Target, Antitoxin: MSSNLPLAVDIADTVARAKEKHSPVDVHAKAKELHEAYPDADATHSDIAEVLLDETKDAGVQEGDGRPGRK

Starting nanobody, numbered sequentially along the chain: QVQLQESGGGLVQAGGSLRLSCAASGRSISSYIVGWFRQAPGKEREFVATVFRSPALVVYADFVKGRFTLSRDNAKNMVYLQMNSLKPEDTAVYYCGALKDPQGPTDPEAYDYWGQGTQVTVSS

Structure prediction before any mutation:
């Protein structure tokens, strides 16, 4: 049984929090974390990373691990 | 800013199929999270399916159980809901909505823009 609902909510919340705090998102590290947190979702690590990339770009949130000069 | 228009509804027998379309104008649909919702008489608007800006992740309500498929075609500025194995309880007005900020992707109160709806009626 698979459900993407809890995963989708957490993706949305992750981007919203990053936008509010003006903090970057390490997309690949976060995708791994989310993939592990939601074993019932039928999304792969790569799917989650792709979604996070698009949502952070749209929200004006920078990619990266927070180190200066990363875009 | 974006205007949405649903089409493809109608009368169909139980077990049948319909393909709903959501046509966007004024702005590119690629800029929005897009959701399908439905409302039966006397009930609240209910989440059916949502796609993020990336097509890699689509979320369905539990009652869908693999019967519906949401897809987006950004080049045509269209979003589709393919509905198979329809049941009488699927009878409702179906709405497409567009969401700019990602919070609340399954919550109808979070959505910024709505179409006028298309009626789906499933007879037994």
């Amino acid at each position: 049984m698979s459900s993407n609902l809890p995963l989708a909510v957490d993706i949305a919340d992750t981007v919203a929090r990053a936008k509010e705090k003006h903090s970057p998102v390490d997309v690949h590290a976060k995708a791994k974390e989310l993939h592990e947190a939601y074993p019932d979702a039928d999304a792969t690590h790569s799917d989650i990373a792709e979604v996070l990339l698009d949502e952070t770009k749209d929200a004006g949130v920078q990619e990266g691990d927070g180190r200066p000069g990363r875009k | 800013q974006v205007q949405l228009q649903e089409s493809g509804g109608g009368l169909v027998q139980a077990g049948g199929s319909l393909r709903l379309s959501c046509a966007a104008s004024g702005r590119s649909i690629s800029s929005y999270i897009v959701g399908w919702f439905r409302q039966a008489p006397g009930k609240e608007r209910e989440f059916v399916a949502t796609v993020f800006r990336s097509p890699a992740l689509v979320v369905y309500a539990d009652f869908v159980k693999g019967r519906f498929t949401l897809s987006r075609d950004n080049a045509k500025n269209m979003v589709y809901l393919q509905m198979n194995s329809l049941k009488p309880e699927d009878t409702a007005v179906y709405y497409c909505g567009a969401l700019k900020d990602p919070q609340g992707p399954t919550d109808p109160e979070a959505y910024d823009y709505w179409g006028q709806g298309t009626q789906v009626t499933v007879s037994s």

The structures and binding effects described here come from a prediction model and are plausible estimates, not measurements.

## Trial 1

S31->V + A56->G was expected to give a weaker binder than the starting design. In CDR1, S31 had only grazed target D58, while A56 in CDR2 lay against target D47 and E50. Glycine removes that small contact surface and makes the backbone more flexible, either of which could matter. The variant could not be placed reliably on the target, and the pair was dropped.

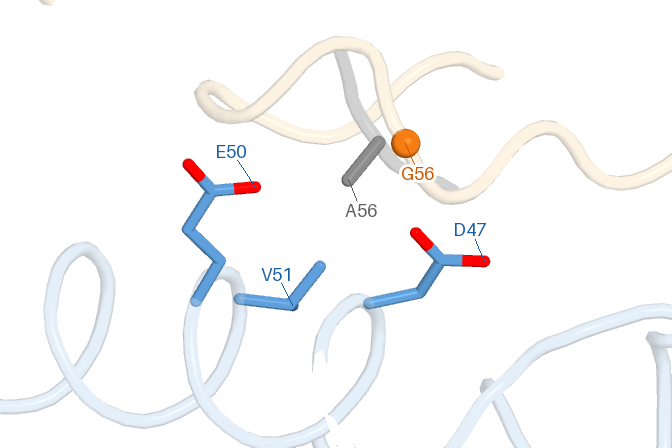
A56->G near target D47, E50 and V51, with the old side chain in gray, the new one in orange and target residues in blue. Each close-up shows one of several predicted models, with close polar atoms joined by dashes; the text follows the consensus of the predictions, so the two can differ.

## Trial 2

With L57->P + P102->E, predicted binding was greatly reduced. L57 in CDR2 had rested against target N4, L7 and V51, and P102 in CDR3 against target A12 and V15. No dependable binding mode emerged. Proline probably lacked leucine's reach and constrained the backbone, while glutamate brought charge to a nonpolar patch. The starting design remained the parent.

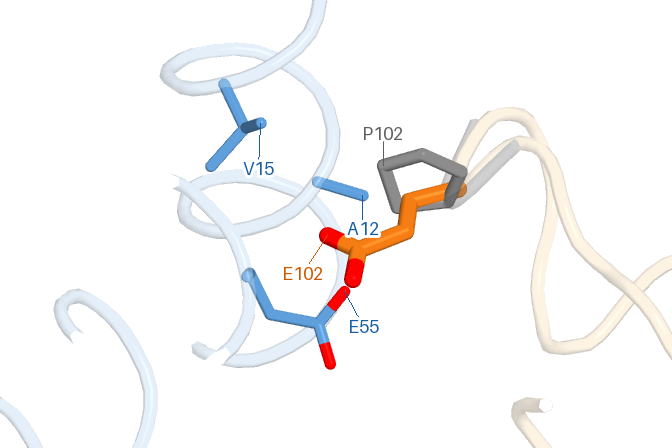
P102->E near target A12, V15 and E55, with the variant laid onto the earlier design's pose.

## Trial 3

The calculation strongly disfavored S54->K + L57->W. S54 in CDR2 had hydrogen-bonded to target E50 and sat against V51 and D54. Lysine might seem suited to those acidic neighbors, but it is much longer than serine, and tryptophan is much bulkier than leucine. Crowding is a plausible explanation, although the modelled complex was too uncertain to show it. Neither substitution was kept.

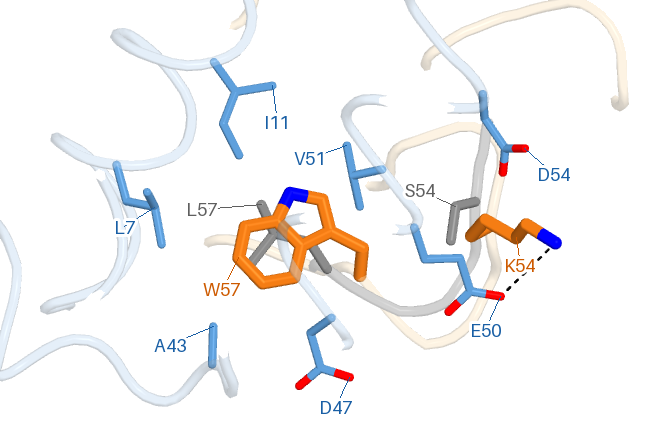
L57->W and S54->K among target L7, I11, D47, E50, V51 and D54.

## Trial 4

A56->R + T106->I was expected to make a much stronger binder. Where alanine had simply touched target D47 and E50, R56 kept those contacts and formed salt bridges with both. Arginine's long, positively charged side chain suits such a pair of carboxylates. In CDR3, I106 lay against target L5 as threonine had, but offered it a fully nonpolar surface.

Elsewhere, binder L57 exchanged target L7 for A8, and binder K100 reached target D58. Binder F52 lost contact with target I11, and binder V59 with target A8. The salt bridges are the most visible explanation for the gain, though the substitutions were not tested separately. Both were carried forward in the new parent.

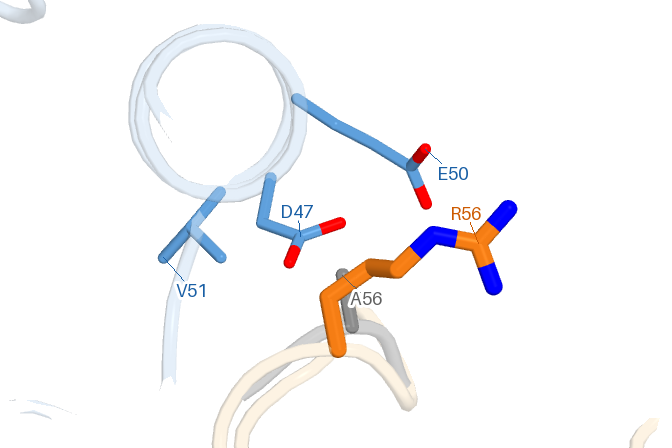
A56->R beside target D47, E50 and V51.

## Trial 5

R56->Y + K100->F came out far behind the parent in the prediction. R56 had been salt-bridged to target D47 and E50, and K100 in CDR3 to target D58. Neutral aromatic rings cannot replace those charge pairs, which probably explains why the model found no convincing placement. The parent was retained.

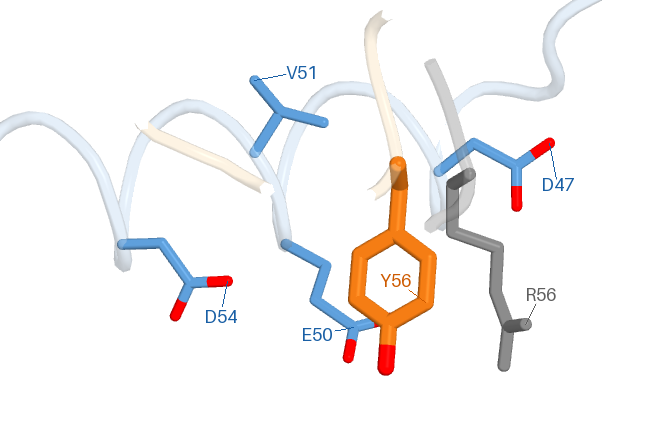
R56->Y near target D47, E50, V51 and D54.

## Trial 6

The pair S54->G + L57->R was predicted to be very harmful. Glycine removed the hydroxyl that had bonded to target E50. Arginine put a charge where leucine had met target N4, A8 and V51, a largely nonpolar spot. The binding mode was unresolved and the pair was discarded. Together with trial 4, this suggested that added positive charge has to be positioned at the target's acidic residues.

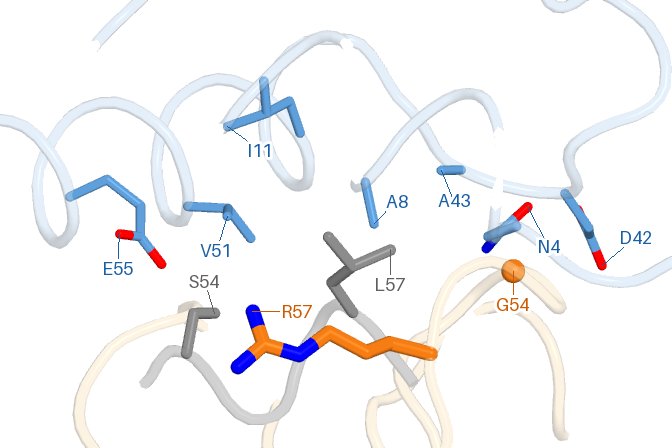
L57->R and S54->G with target N4, A8, I11, V51 and E55.

## Trial 7

Predicted binding was improved by V58->I + L99->K. Position 58 in CDR2 hydrogen-bonded to target N4 through its backbone both before and after, and position 99 in CDR3 had no persistent target contact as either residue. Binder K100 lost its close packing against target D58 but kept the salt bridge. The contacts did not explain the gain, though an effect on loop shape or attraction to the acidic target is conceivable. This variant became the parent.

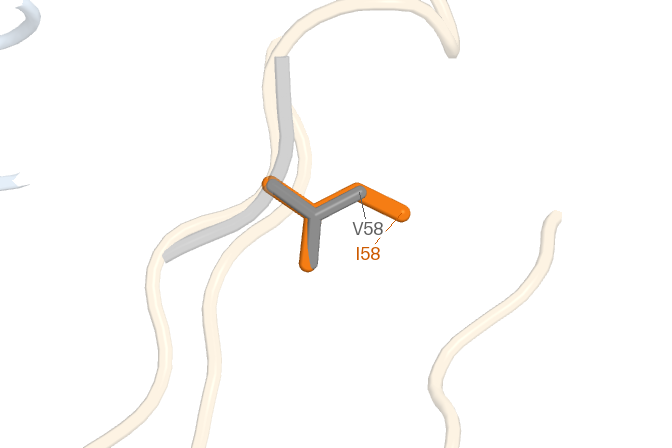
V58->I, with no target residue close enough to be drawn.

## Trial 8

F52->Q + Q103->E was expected to be a far weaker binder. The ring of F52 in CDR2 had lain against target A8 and E55, while Q103 in CDR3 had touched target A12 and hydrogen-bonded to D13. Glutamine at 52 gave up the aromatic surface, and glutamate at 103 replaced a hydrogen-bond donor with a charge likely to repel D13. The model could not settle on a pose, and the parent stood.

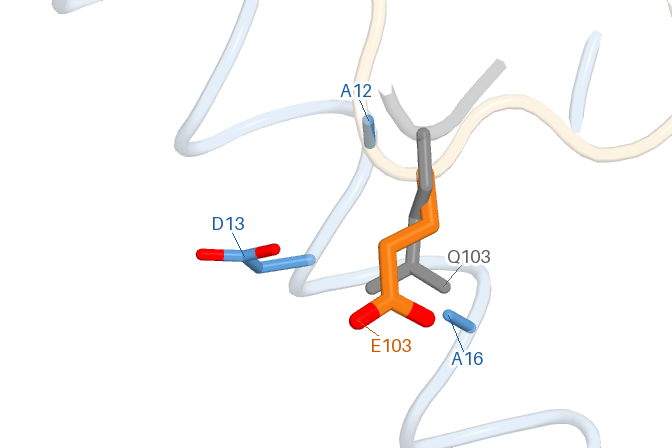
Q103->E near target A12, D13 and A16.

## Trial 9

For R53->Y + Q103->M, predicted binding was sharply reduced. R53 in CDR2 had formed salt bridges with target E55 and D58. Tyrosine lay against E55 and made a backbone hydrogen bond to it, but could provide no charge pairing. M103 touched target V9 and D13 without the hydrogen bond that glutamine had made.

The binder also shifted on the target. Its F52 left target E55 for V9 and A12, and its S54 gave up target E50 and V51 for a backbone hydrogen bond to E55. These new contacts apparently did not compensate for the lost ones, and the variant was set aside.

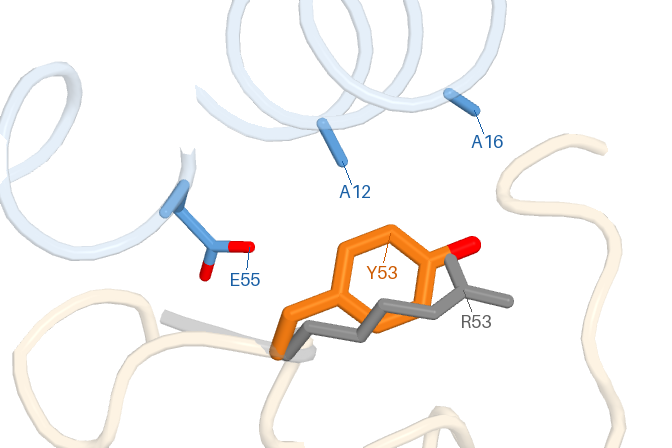
R53->Y near target A12, A16 and E55, with the old binder laid onto the new pose.

## Trial 10

R53->N + I58->V was heavily disfavored by the calculation. Asparagine is too short and lacks the charge to reproduce arginine's salt bridges with target E55 and D58. Valine at 58 had supported the backbone bond to target N4 in earlier parents, so the loss of R53 was the likelier cause. No reliable complex was obtained, and neither substitution was adopted.

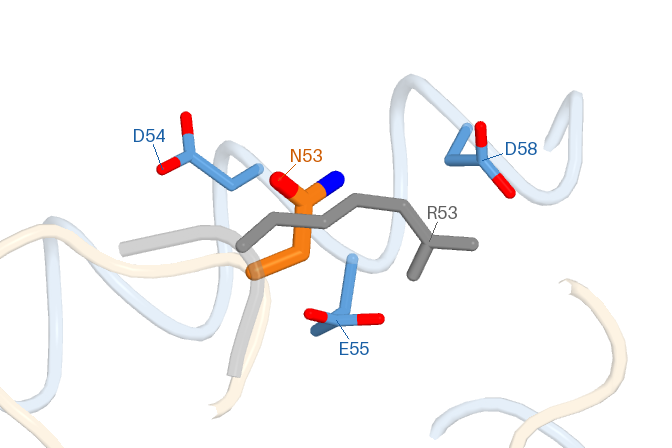
R53->N near target D54, E55 and D58, with the variant laid onto the earlier design's pose.

## Trial 11

The prediction put R53->G + I106->L well behind the parent. Glycine removed the whole side chain that had engaged target E55 and D58, whereas leucine kept a nonpolar group at the position facing target L5. The pose was uncertain, but this result and the tyrosine and asparagine variants all pointed toward a need for arginine's charge and reach. The parent was unchanged.

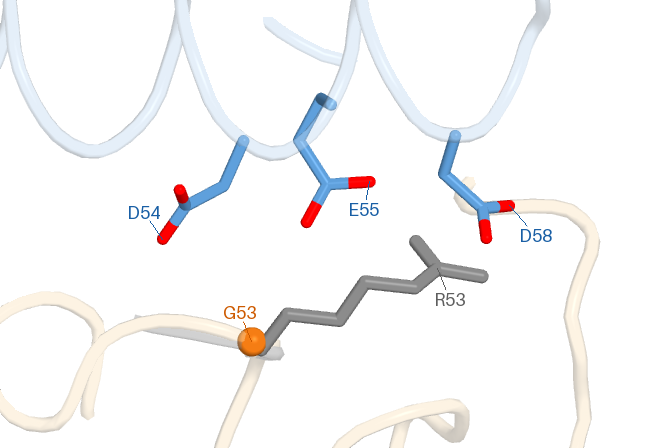
R53->G near target D54, E55 and D58, with the variant laid onto the earlier design's pose.

## Trial 12

A much weaker binder was expected from F52->W + S54->K. Tryptophan kept the contacts with target A8 and E55 and extended to I11 and V51. K54 lay against target D54 without forming a salt bridge, and serine's hydrogen bond to E50 and contact with V51 were gone. Binder K100 also lost its salt bridge to target D58. The wider aromatic contact may have been outweighed by those polar losses, or the larger ring may itself have fitted poorly. The pair was not kept.

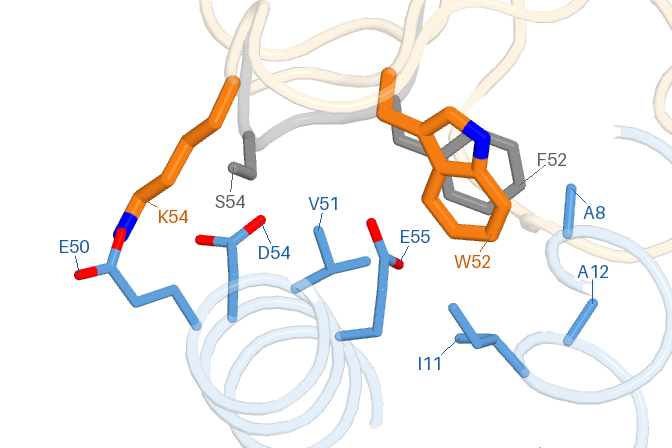
F52->W and S54->K among target A8, I11, E50, V51, D54 and E55.

## Trial 13

S54->I + L57->K was predicted to be severely harmful. Isoleucine could not donate serine's hydrogen bond to target E50, and lysine introduced charge where leucine had met target N4, A8 and V51. The model gave no trustworthy arrangement, but a polarity mismatch at both positions is a reasonable inference. The parent stayed in place.

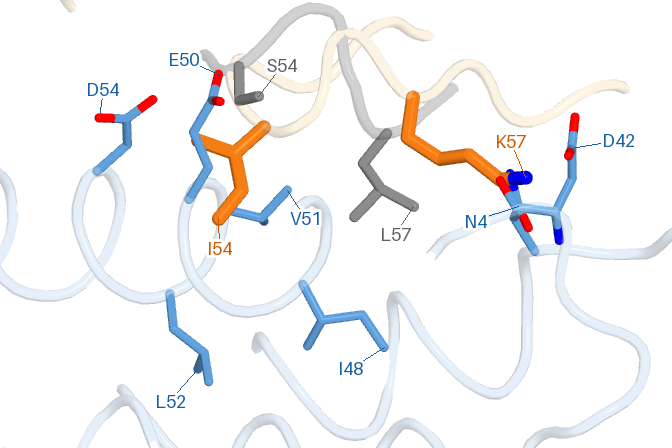
L57->K and S54->I near target N4, E50, V51 and D54, with the variant laid onto the earlier design's pose.

## Trial 14

Predicted binding was greatly reduced with P102->F + Q103->K. Both CDR3 residues had touched target A12, and Q103 had also bonded to D13. Lysine could in principle pair with that aspartate, but no well-defined complex supported the idea. Replacing proline may have loosened the loop, which would also fit the glutamate variant in trial 2. Both substitutions were dropped.

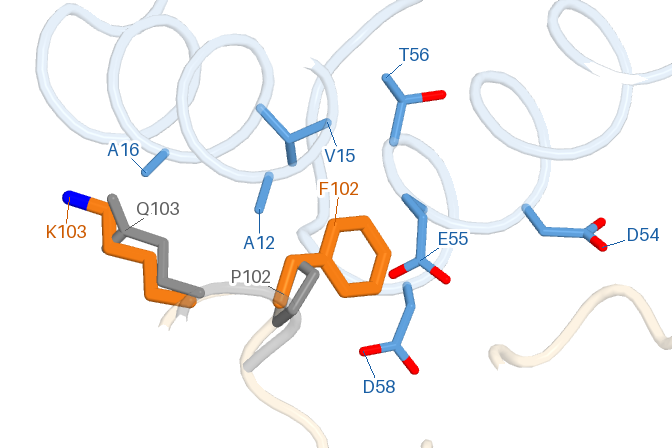
P102->F and Q103->K near target A12, V15, A16 and E55, with the variant laid onto the earlier design's pose.

## Trial 15

S28->T + P108->E came out ahead in the prediction. Neither position 28 in CDR1 nor position 108 in CDR3 held a lasting target contact, before or after. The only addition was closer contact between binder S54 and target E50. Any benefit was presumably indirect, since the contacts offered little explanation. Both substitutions entered the parent.

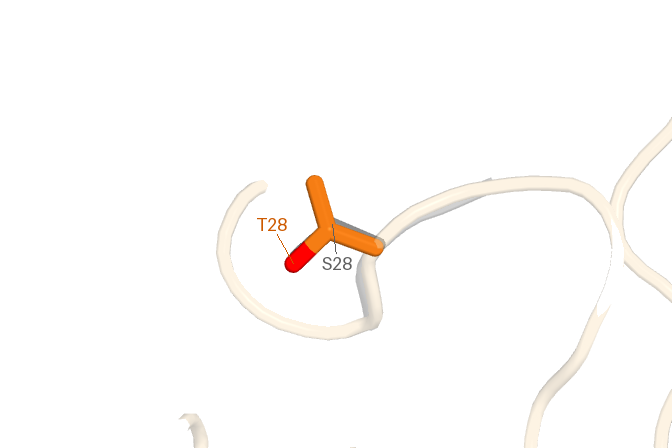
S28->T, with no target residue near enough to be drawn.

## Trial 16

The calculation strongly disfavored L57->F + V59->R. In CDR2, L57 had fitted against target N4, A8 and V51, and V59 against target N4 and L5. Phenylalanine preserved nonpolar character but changed the shape, while arginine brought bulk and charge next to L5. Either could have disturbed the fit, and the binder's placement was too uncertain to tell. The parent was kept.

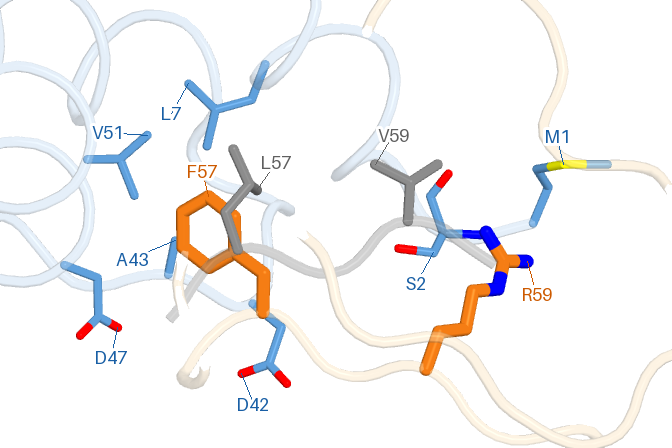
L57->F and V59->R near target M1, S2, L7, D47 and V51.

## The resulting design

The best design overall came from trial 15: QVQLQESGGGLVQAGGSLRLSCAASGRTISSYIVGWFRQAPGKEREFVATVFRSPRLIVYADFVKGRFTLSRDNAKNMVYLQMNSLKPEDTAVYYCGAKKDPQGPIDEEAYDYWGQGTQVTVSS

It carried S28->T + A56->R + V58->I + L99->K + T106->I + P108->E. It was expected to be a much stronger binder than the starting design, and its interface was modelled with confidence.

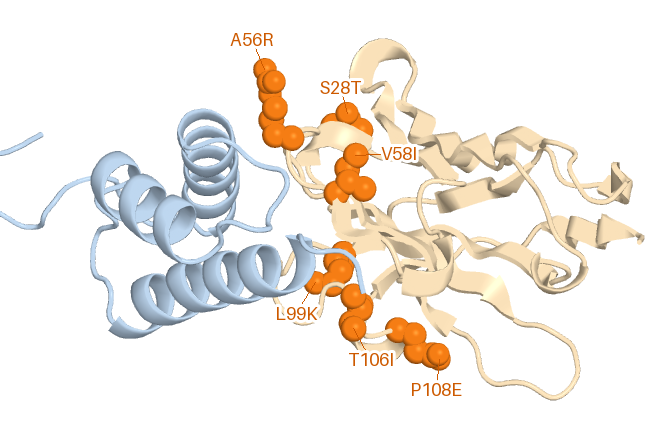
The whole final complex, with the target in pale blue, the binder in pale orange and the side chains that differ from the start as orange spheres.

## What the target wants

The predictions favored positive side chains aimed at the target's acidic helical surface: binder R56 at D47 and E50, R53 at E55 and D58, and K100 at D58. Between the arginines, they favored a small hydrogen-bond donor, S54, facing target E50.

Beside these, the favored design presented closely fitting nonpolar groups: binder F52 to target A8 and E55, L57 to N4, A8 and V51, V59 to N4 and L5, P102 to A12 and E55, and I106 to M1 and L5. The neutral amide of binder Q103 bonded to target D13. The backbone of binder I58 held target N4, and framework residues F47, Y60 and D62 engaged the target's N-terminal M1 and S2, although those framework positions were never varied.

The predictions argued against removing the positive charges at 53, 56 and 100, replacing S54, or putting charge, proline or an aromatic ring at 57. Variants that altered F52, V59, P102 or Q103 also fell behind. Every trial combined substitutions, so the case is firmest for R53, S54 and L57, where varied replacements with different partners were all disfavored.